The target is the CUTL domain of the human DNA-binding protein SATB2.

Target sequence: KLEDLPAEQWNHATVRNALKELLKEMNQSTLAKECPLSQSMISSIVNSTYYANVSATKCQEFGRWYKKYKKIKV

Starting antibody Fv, numbered sequentially along each chain: VH: QVQLVQSGAEVKKPGASVKVSCKASGYTFTSYLMHWVRQAPGQGLEWMGYILPYDGDAKYHQNFKDRVTMTRDTSISTAYMELSRLRSDDTAVYYCARLGAGSDDPEDEDYWGQGTTVTVSS VL: DIVMSQSPSSLSASVGDRVTITCKSSQSVYHSDEKKNVLAWYQQKPGKSPKLLIYWASTRASGVPDRFSGSGSGTDFTLTISSLQPEDFATYYCQQLRSPITFGQGTKLEIK

Backbone model:
Amino acid sequence: KLEDLPAEQWNHATVRNALKELLKEMNQSTLAKECPLSQSMISSIVNSTYYANVSATKCQEFGRWYKKYKKIKV
Amino acid sequence: QVQLVQSGAEVKKPGASVKVSCKASGYTFTSYLMHWVRQAPGQGLEWMGYILPYDGDAKYHQNFKDRVTMTRDTSISTAYMELSRLRSDDTAVYYCARLGAGSDDPEDEDYWGQGTTVTVSS
Amino acid sequence: DIVMSQSPSSLSASVGDRVTITCKSSQSVYHSDEKKNVLAWYQQKPGKSPKLLIYWASTRASGVPDRFSGSGSGTDFTLTISSLQPEDFATYYCQQLRSPITFGQGTKLEIK
């Protein structure tokens, strides 16, 4: 499970995967209010219009948020 | 350490296709974008597109969109770029590259293959 | 596409000289989520793959000598080599990753 992944192991692919999973539950504007990514960044990662890897620092920040988010939601 | 090793030189006739391979080692192949960049003799660098090996989703530059296909085989950590309907101005060195996000973090480092020369001539 | 225009296209210089190469982009290369100008400088020698020198406009890549420095923001960027060494004669490219990747046309640095 992604929520069990240590923060240092988060990367572009796991962030993209997590975003796709979350977007099954909510729209991009709602997700942008919850997570540490802007709506435009969420859209570009999911739609393959982000031309760089998401930095390791940003991936780890997102991973820490995702783990906390999943614990609250149980 | 991280290596990107590409397939050998190719000589093709106009109208043919070429498929260049790029085998990755030293990192988790599926986790990072793989870019393809070419360079015609005496010319600059031209980005062709990328693939995310995790899910196989690819994005191509508009100039190549109709002729290029980027794929991968995750079981052997290898990315592929296939260019069809070749013409003489496709003569170039083709590189695969893992382009960094631009930080000191080792996960954000920049790595390039050695290049594959493709010559298209009648 | 964001057009990257380099100046000069070529130049001749002597060992020990200070060299400045400029790169102008047709649009800003600043990325608000990363809070960085996503602009890199590459060195390429004949027959070799490009080598990253500078990323995020001003940060040297690992192993790059401190005589290489980058500066600038938004649309105007500069690569400076403070004291040329024999191994620095090469072609230099700027690159943006803010949008579909584009490179400058290159600056060939030759020995005088």
């Amino acid at each position: 499970k992604l929520e069990d992944l240590p923060a240092e192991q988060w990367n572009h692919a796991t962030v993209r995967n997590a975003l796709k999973e979350l977007l099954k539950e909510m729209n991009q504007s709602t997700l942008a209010k919850e997570c540490p990514l802007s709506q435009s960044m969420i859209s570009s990662i999911v739609n393959s219009t982000y031309y760089a890897n998401v930095s390791a620092t940003k991936c780890q920040e997102f991973g820490r948020w995702y783990k906390k988010y999943k614990k609250i939601k149980v | 350490q991280v290596q990107l090793v590409q397939s050998g030189a190719e000589v093709k006739k106009p109208g043919a296709s070429v498929k260049v391979s790029c085998k990755a080692s030293g990192y988790t192949f599926t986790s990072y974008l793989m870019h393809w960049v070419r360079q015609a003799p005496g010319q600059g660098l031209e980005w062709m597109g990328y693939i995310l090996p995790y899910d196989g989703d690819a994005k191509y530059h508009q100039n190549f969109k109709d002729r290029v296909t980027m794929t991968r085989d995750t079981s052997i950590s290898t990315a592929y770029m296939e260019l069809s309907r070749l013409r003489s101005d496709d003569t170039a060195v083709y590189y695969c590259a893992r382009l960094g996000a631009g930080s000191d973090d080792p996960e954000d480092e920049d790595y390039w293959g050695q290049g594959t020369t493709v010559t298209v001539s009648s | 596409d964001i057009v990257m225009s380099q100046s000069p296209s070529s130049l001749s210089a002597s060992v020990g000289d200070r060299v400045t190469i400029t790169c102008k982009s047709s649009q800003s290369v600043y990325h608000s989520d990363e809070k960085k100008n996503v602009l890199a400088w590459y060195q390429q020698k004949p027959g070799k793959s490009p080598k990253l020198l500078i990323y995020w406009a001003s940060t040297r890549a690992s192993g790059v000598p401190d005589r290489f420095s980058g500066s600038g923001s938004g649309t105007d960027f500069t690569l400076t080599i403070s004291s040329l060494q024999p191994e620095d004669f090469a072609t230099y490219y700027c690159q943006q990753l803010r949008s579909p990747i584009t490179f400058g046309q290159g600056t060939k640095l030759e020995i005088k």

Nothing here has been measured at the bench: the structures and the effects on binding are all computed.

## Candidate 1

Should we expect a binding boost from VH leucine 33 to isoleucine, VL histidine 31 to aspartate and VL serine 99 to threonine?

Result: No, the prediction is a probable decline. VH Ile33 keeps target His12 but loses the leucine's contacts with Ala52 and Asn53, which may outweigh VL Asp31's new hydrogen bond to target Tyr50. VL position 99 only grazes the target either way.

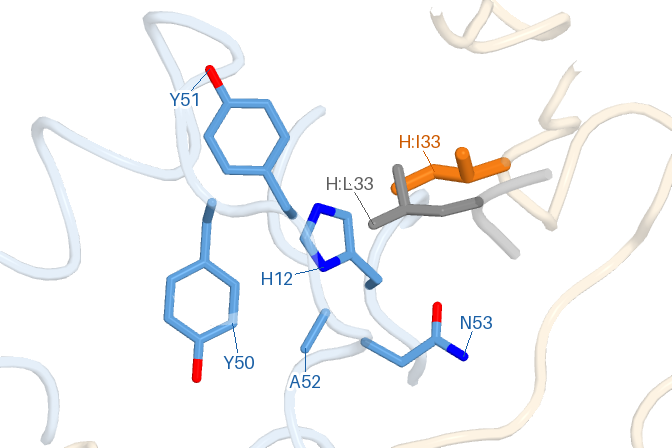
VH leucine 33 to isoleucine (old side chain gray, new orange), with target residues including His12, Ala52 and Asn53 in blue. Dashes in these pictures mark polar contacts in a single prediction; some don't hold up in repeat predictions, and the text doesn't count them.

## Candidate 2

Do VH serine 31 to valine, VL histidine 31 to lysine and VL glutamate 34 to methionine give better affinity than the starting design has?

Result: No, predicted affinity is probably poorer. VH Val31 loses the serine's hydrogen bonds to target Asn11 and Ala13, and VL Met34 cannot replace the glutamate's bonds to target Tyr50 and Ser55. VL Lys31 also gives up packing against that tyrosine.

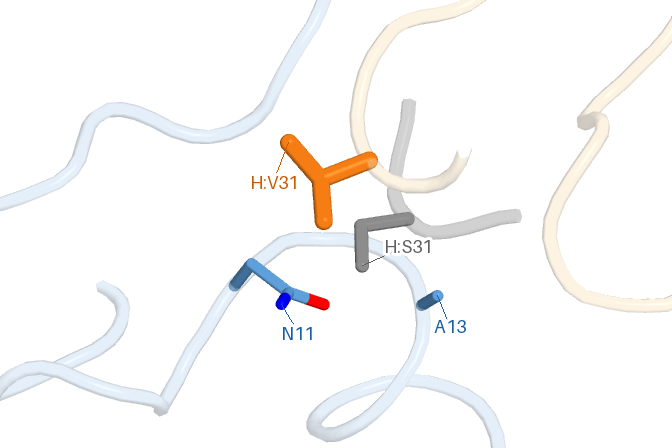
VH serine 31 to valine, beside target Asn11 and Ala13.

## Candidate 3

What's the binding outcome of VH alanine 101 to leucine?

Result: No meaningful shift is predicted. The larger side chain rests against target Ala52 instead of Ser55, apparently an even trade. The starting sequence remains the working design.

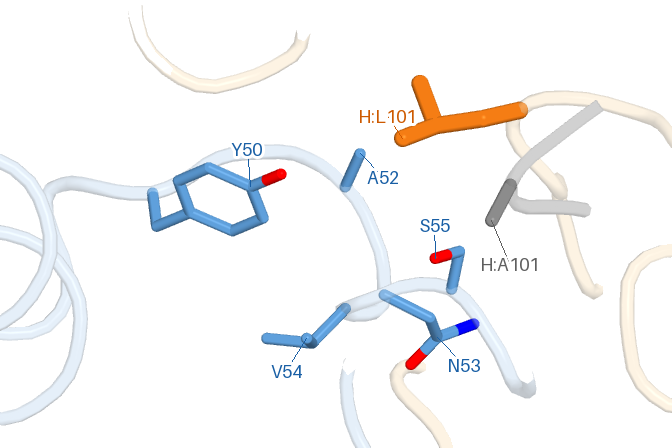
VH alanine 101 to leucine, near target Ala52 and Ser55.

## Candidate 4

Do VH serine 31 to glycine, VH aspartate 105 to serine and VL alanine 61 to glutamate improve binding?

Result: Yes, predicted binding is far better, and all three mutations enter the working design. VH Gly31 gives up target Asn11, but its backbone now hydrogen bonds to that of His12 as well as Ala13. Lacking a side chain may let it settle closer to the start of this helix. VH Ser105 mostly lets go of target Ala56, and VL Glu61 makes no lasting contact. The three changes come together, so the credit cannot be divided.

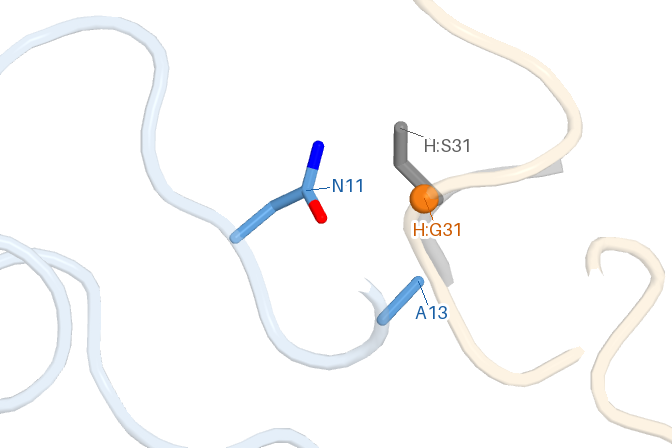
VH serine 31 to glycine, beside target Asn11 and Ala13.

## Candidate 5

Should we expect VL valine 38 to phenylalanine to boost binding?

Result: Yes, a boost is predicted, and the mutation is kept. Valine has no stable contact with the target, whereas phenylalanine reaches target Tyr50, taking over from VL His31 and Glu34. A larger hydrophobic side chain plausibly fills the space beside this target loop better.

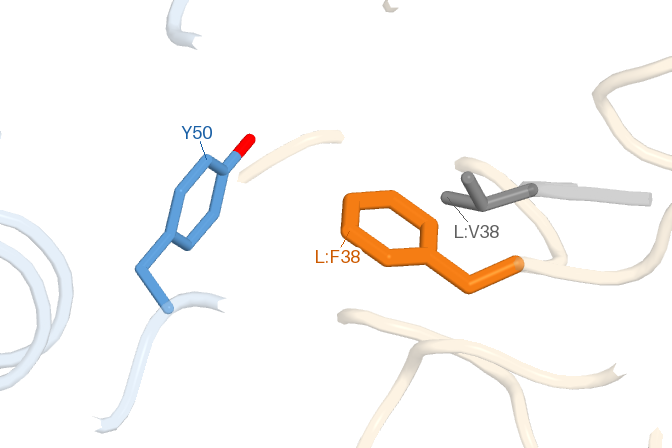
VL valine 38 to phenylalanine, beside target Tyr50.

## Candidate 6

Do VH glycine 31 to serine and VL phenylalanine 38 to valine give better affinity than the working design has?

Result: No, computed affinity is far poorer. VH Ser31 regains target Asn11 but loses the backbone bond to His12, and VL Val38 no longer reaches target Tyr50. The drop exceeds the gain from phenylalanine alone, which suggests that the glycine matters too.

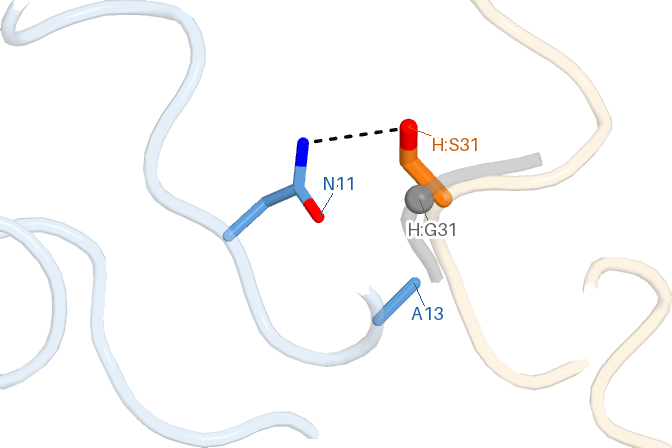
VH glycine 31 to serine, beside target Asn11 and Ala13.

## Candidate 7

What's the binding outcome of VH glycine 31 to serine, VH leucine 33 to isoleucine and VL leucine 97 to alanine?

Result: A predicted reduction. VH Ser31 again lacks the backbone bond to target His12, and the short VL Ala97 only brushes target Ala52, where leucine packs. VH Ile33 keeps the leucine's contacts this time, so the other two mutations are the likelier causes.

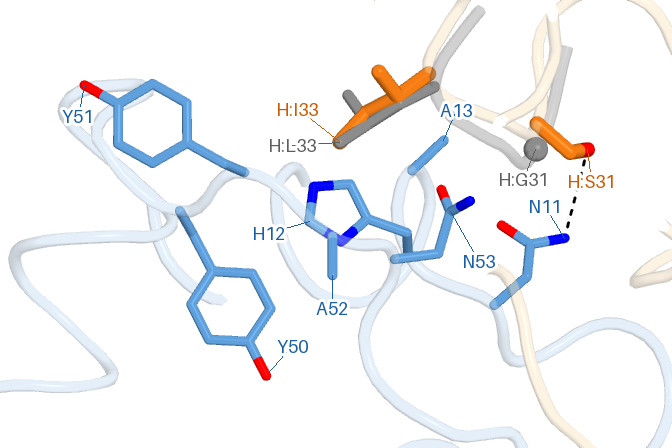
VH leucine 33 to isoleucine and glycine 31 to serine, near target Asn11, His12, Ala52 and Asn53.

## Candidate 8

Does VL phenylalanine 38 to leucine improve binding?

Result: No, it's modelled as roughly neutral. Leucine hardly reaches target Tyr50, while VH Asp104 picks up target Ala56 and may compensate. The aromatic ring therefore seems dispensable, though phenylalanine stays in the working design.

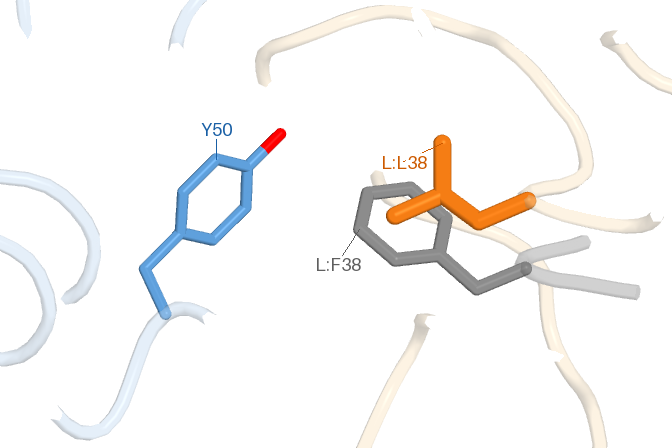
VL phenylalanine 38 to leucine, beside target Tyr50.

## Candidate 9

Should we expect a boost from changing VH leucine 33 to isoleucine, tyrosine 54 to aspartate and alanine 101 to proline?

Result: No, expect no change in binding. Each replacement does much of the old job. VH Ile33 holds target His12 and Asn53, though not Ala52. VH Asp54 still touches target Ala13 and hydrogen bonds to Asn17, and VH Pro101 still meets target Ser55.

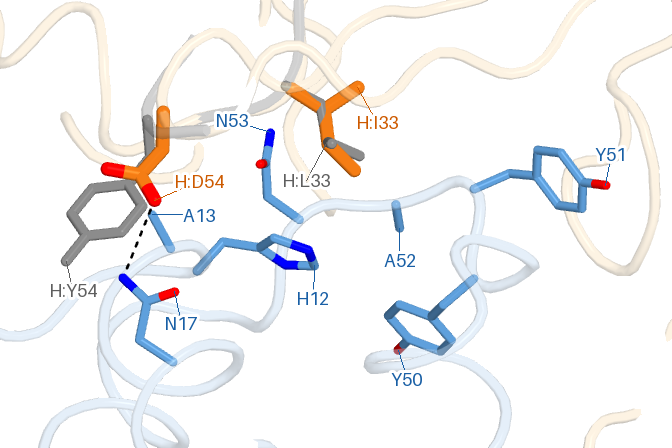
VH leucine 33 to isoleucine and tyrosine 54 to aspartate, near target His12, Ala13, Asn17 and Asn53.

## Candidate 10

Does changing VH tyrosine 50 to asparagine, lysine 59 to serine and leucine 99 to histidine give better affinity?

Result: No, predicted affinity is about equal. The smaller VH Asn50 and Ser59 give up packing against target Tyr51, but the serine takes over the hydrogen bond to the backbone of target Ser48. VH position 99 bonds to target Asn53 through its own backbone, so that link survives the swap.

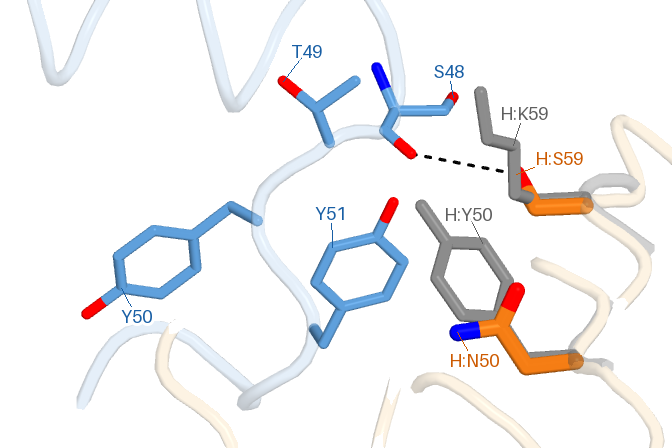
VH tyrosine 50 to asparagine and lysine 59 to serine, near target Ser48 and Tyr51.

## Candidate 11

What's the binding outcome of VH serine 103 to glycine?

Result: No meaningful shift is computed, and the mutation is set aside. Neither residue makes a lasting contact with the target, so removing the hydroxyl breaks no interface bond.

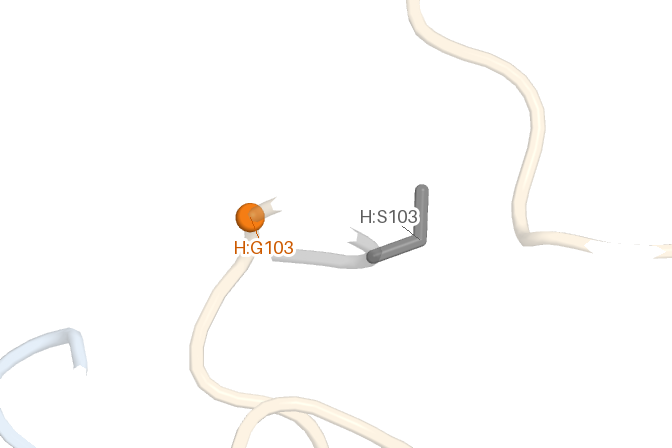
VH serine 103 to glycine, with no target residue near enough to show.

## Candidate 12

Does VH leucine 33 to lysine improve binding?

Result: No, it makes predicted binding far worse. Leucine nestles among target His12, Ala52 and Asn53. Lysine adds hydrogen bonds to target His12 and the backbones of Tyr50 and Ala52, but VH Gly31 loses its bond to target His12. Burying a charge in this snug site probably costs more than the new bonds repay.

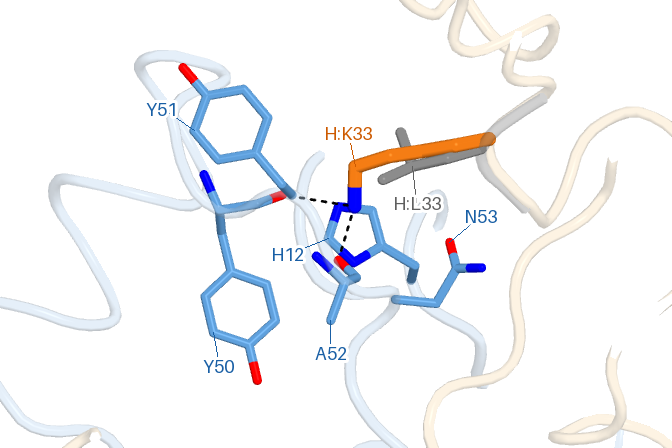
VH leucine 33 to lysine, among target His12, Tyr50, Ala52 and Asn53.

## Candidate 13

Should we expect VH leucine 52 to tryptophan and VL leucine 97 to tryptophan to boost binding?

Result: No, expect a steep decline. VH Trp52 adds contact with target Arg16, and VL position 97 shifts from target Ala52 to Tyr51. Meanwhile VH Gly31 and Leu33 both lose target His12, suggesting that one or both bulky rings disturb the close fit.

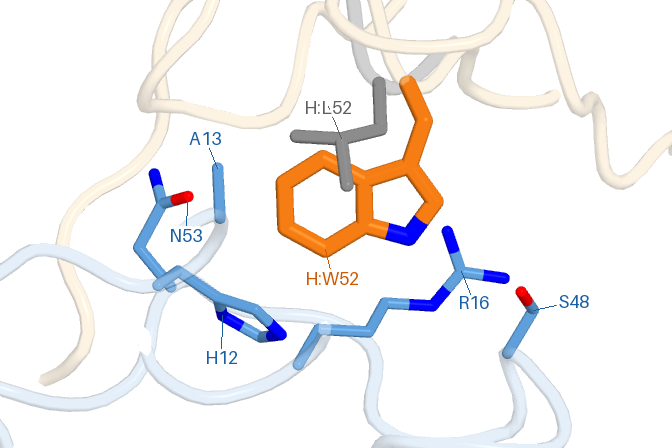
VH leucine 52 to tryptophan, near target His12, Ala13 and Arg16.

## Candidate 14

Do VL aspartate 33 to lysine and VL proline 100 to methionine give better affinity than the working design has?

Result: No, modelled affinity is poorer. VL Asp33 hydrogen bonds to target Ser38 and Ser40 and lies against Met41. Lysine, whose side chain cannot accept such bonds, merely leans on target Ser38. VL Met100 keeps the proline's contact with target Tyr51, making the lysine the likelier cause.

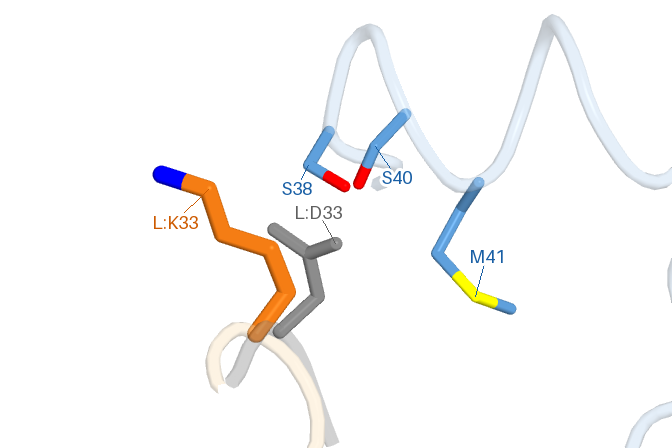
VL aspartate 33 to lysine, beside target Ser38, Ser40 and Met41.

## Candidate 15

What's the binding outcome of VH lysine 59 to tryptophan?

Result: A reduction is predicted. Tryptophan leaves target Tyr51 to pack and hydrogen bond with Ser48. Elsewhere, VH Leu33 loses packing against target Ala52 and Asn53, and VH Leu52 against target His12. The large ring seems to gain its contacts at the expense of the central fit.

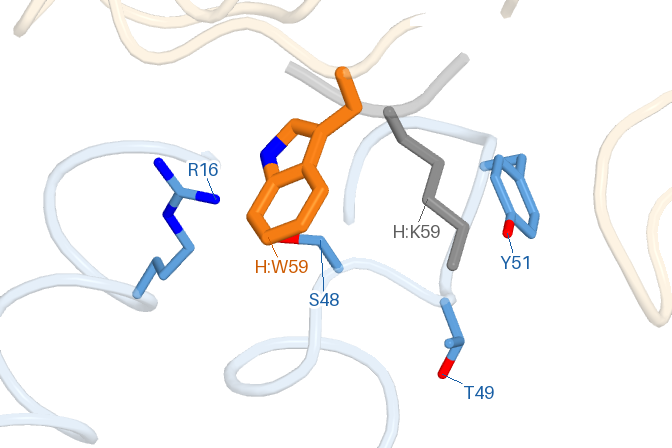
VH lysine 59 to tryptophan, near target Ser48 and Tyr51.

## Candidate 16

Do VH glutamate 107 to leucine and VH aspartate 108 to tyrosine improve binding?

Result: No, computed binding is far worse. VH Asp108 sits against target Ser55 and Ala56 and hydrogen bonds to the latter's backbone, a role well suited to a short carboxylate. Tyrosine keeps none of this. VH position 107 only skims target Ala56 either way, so suspicion falls mainly on the lost aspartate.

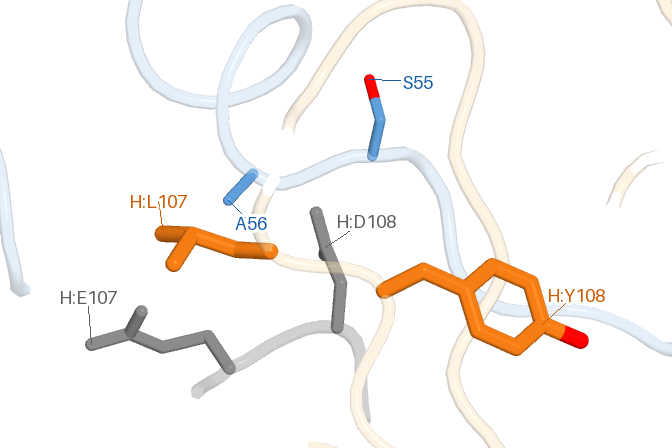
VH aspartate 108 to tyrosine and glutamate 107 to leucine, near target Ser55 and Ala56.

## Candidate 17

Should we expect VH glycine 31 to methionine and VL aspartate 33 to isoleucine to boost binding?

Result: No, expect a large decline. The complex cannot be placed reliably, so the new contacts are unknown. Methionine may crowd the backbone approach to target His12 and Ala13, and isoleucine has no polar group to offer target Ser38 and Ser40.

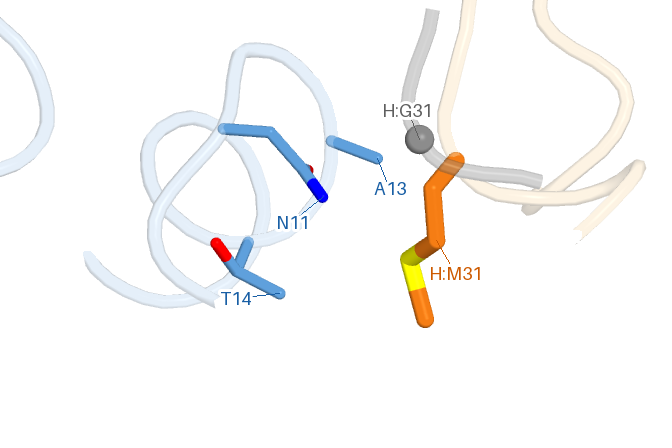
VH glycine 31 to methionine, with target Asn11, Ala13 and Thr14.

## Candidate 18

Do VH alanine 101 to glycine and VH serine 103 to glycine give better affinity than the working design has?

Result: Yes, predicted affinity is slightly better, and both mutations are kept. The contacts don't explain why: neither glycine holds the target, the alanine's contact with target Ser55 disappears, and VH Asp108 stops packing against target Ala56. Extra flexibility may let the loop relax.

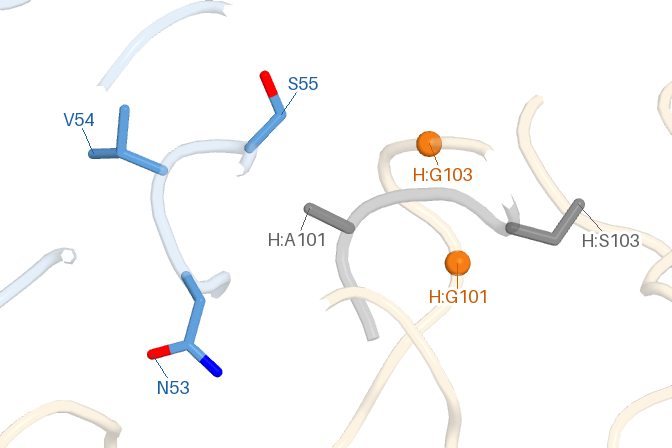
VH alanine 101 to glycine and serine 103 to glycine, near target Asn53, Val54 and Ser55.

## The final design

The best design overall is candidate 18, predicted to bind far better than the start. It carries VH Gly31, Gly101, Gly103 and Ser105, along with VL Phe38 and Glu61, and its interface is modelled with confidence.

Final sequence: VH: QVQLVQSGAEVKKPGASVKVSCKASGYTFTGYLMHWVRQAPGQGLEWMGYILPYDGDAKYHQNFKDRVTMTRDTSISTAYMELSRLRSDDTAVYYCARLGGGGDSPEDEDYWGQGTTVTVSS VL: DIVMSQSPSSLSASVGDRVTITCKSSQSVYHSDEKKNFLAWYQQKPGKSPKLLIYWASTRESGVPDRFSGSGSGTDFTLTISSLQPEDFATYYCQQLRSPITFGQGTKLEIK

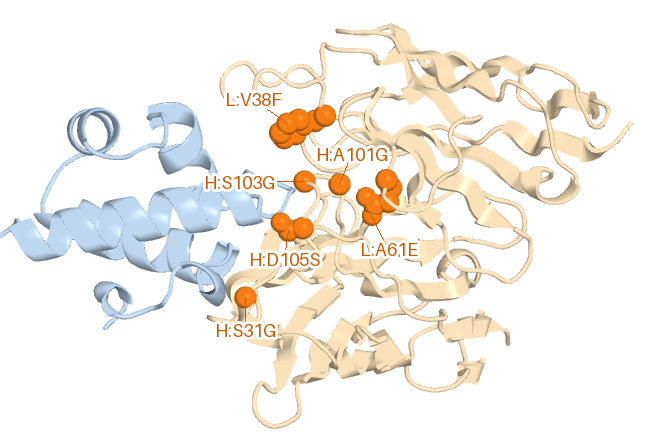
The final complex, with the target pale blue, the binder pale orange and side chains that differ from the start as orange spheres.

## What this target wants

The predictions favor a close fit at target His12 and Ala13 and along the loop from Ser48 to Asn53. That points to glycine at VH 31 for backbone hydrogen bonds, and a medium hydrophobic side chain such as leucine at VH 33. Beside target Tyr50, VL 38 does better with phenylalanine than valine, and leucine serves about as well as phenylalanine.

They also appear to favor short acidic side chains at VL 33, facing target Ser38 and Ser40, and at VH 108, facing the backbone of target Ala56, although neither is mutated alone. VH Asp55 and Asp57 form salt bridges with target Arg16, the former also with target Lys20, but no candidate tests them.

The changes to avoid are lysine at VH 33, tryptophan at VH 59 and, less certainly, added bulk at VH 31, VH 52 or VL 97. In these predictions, new contacts seldom pay when they loosen the fit around target His12.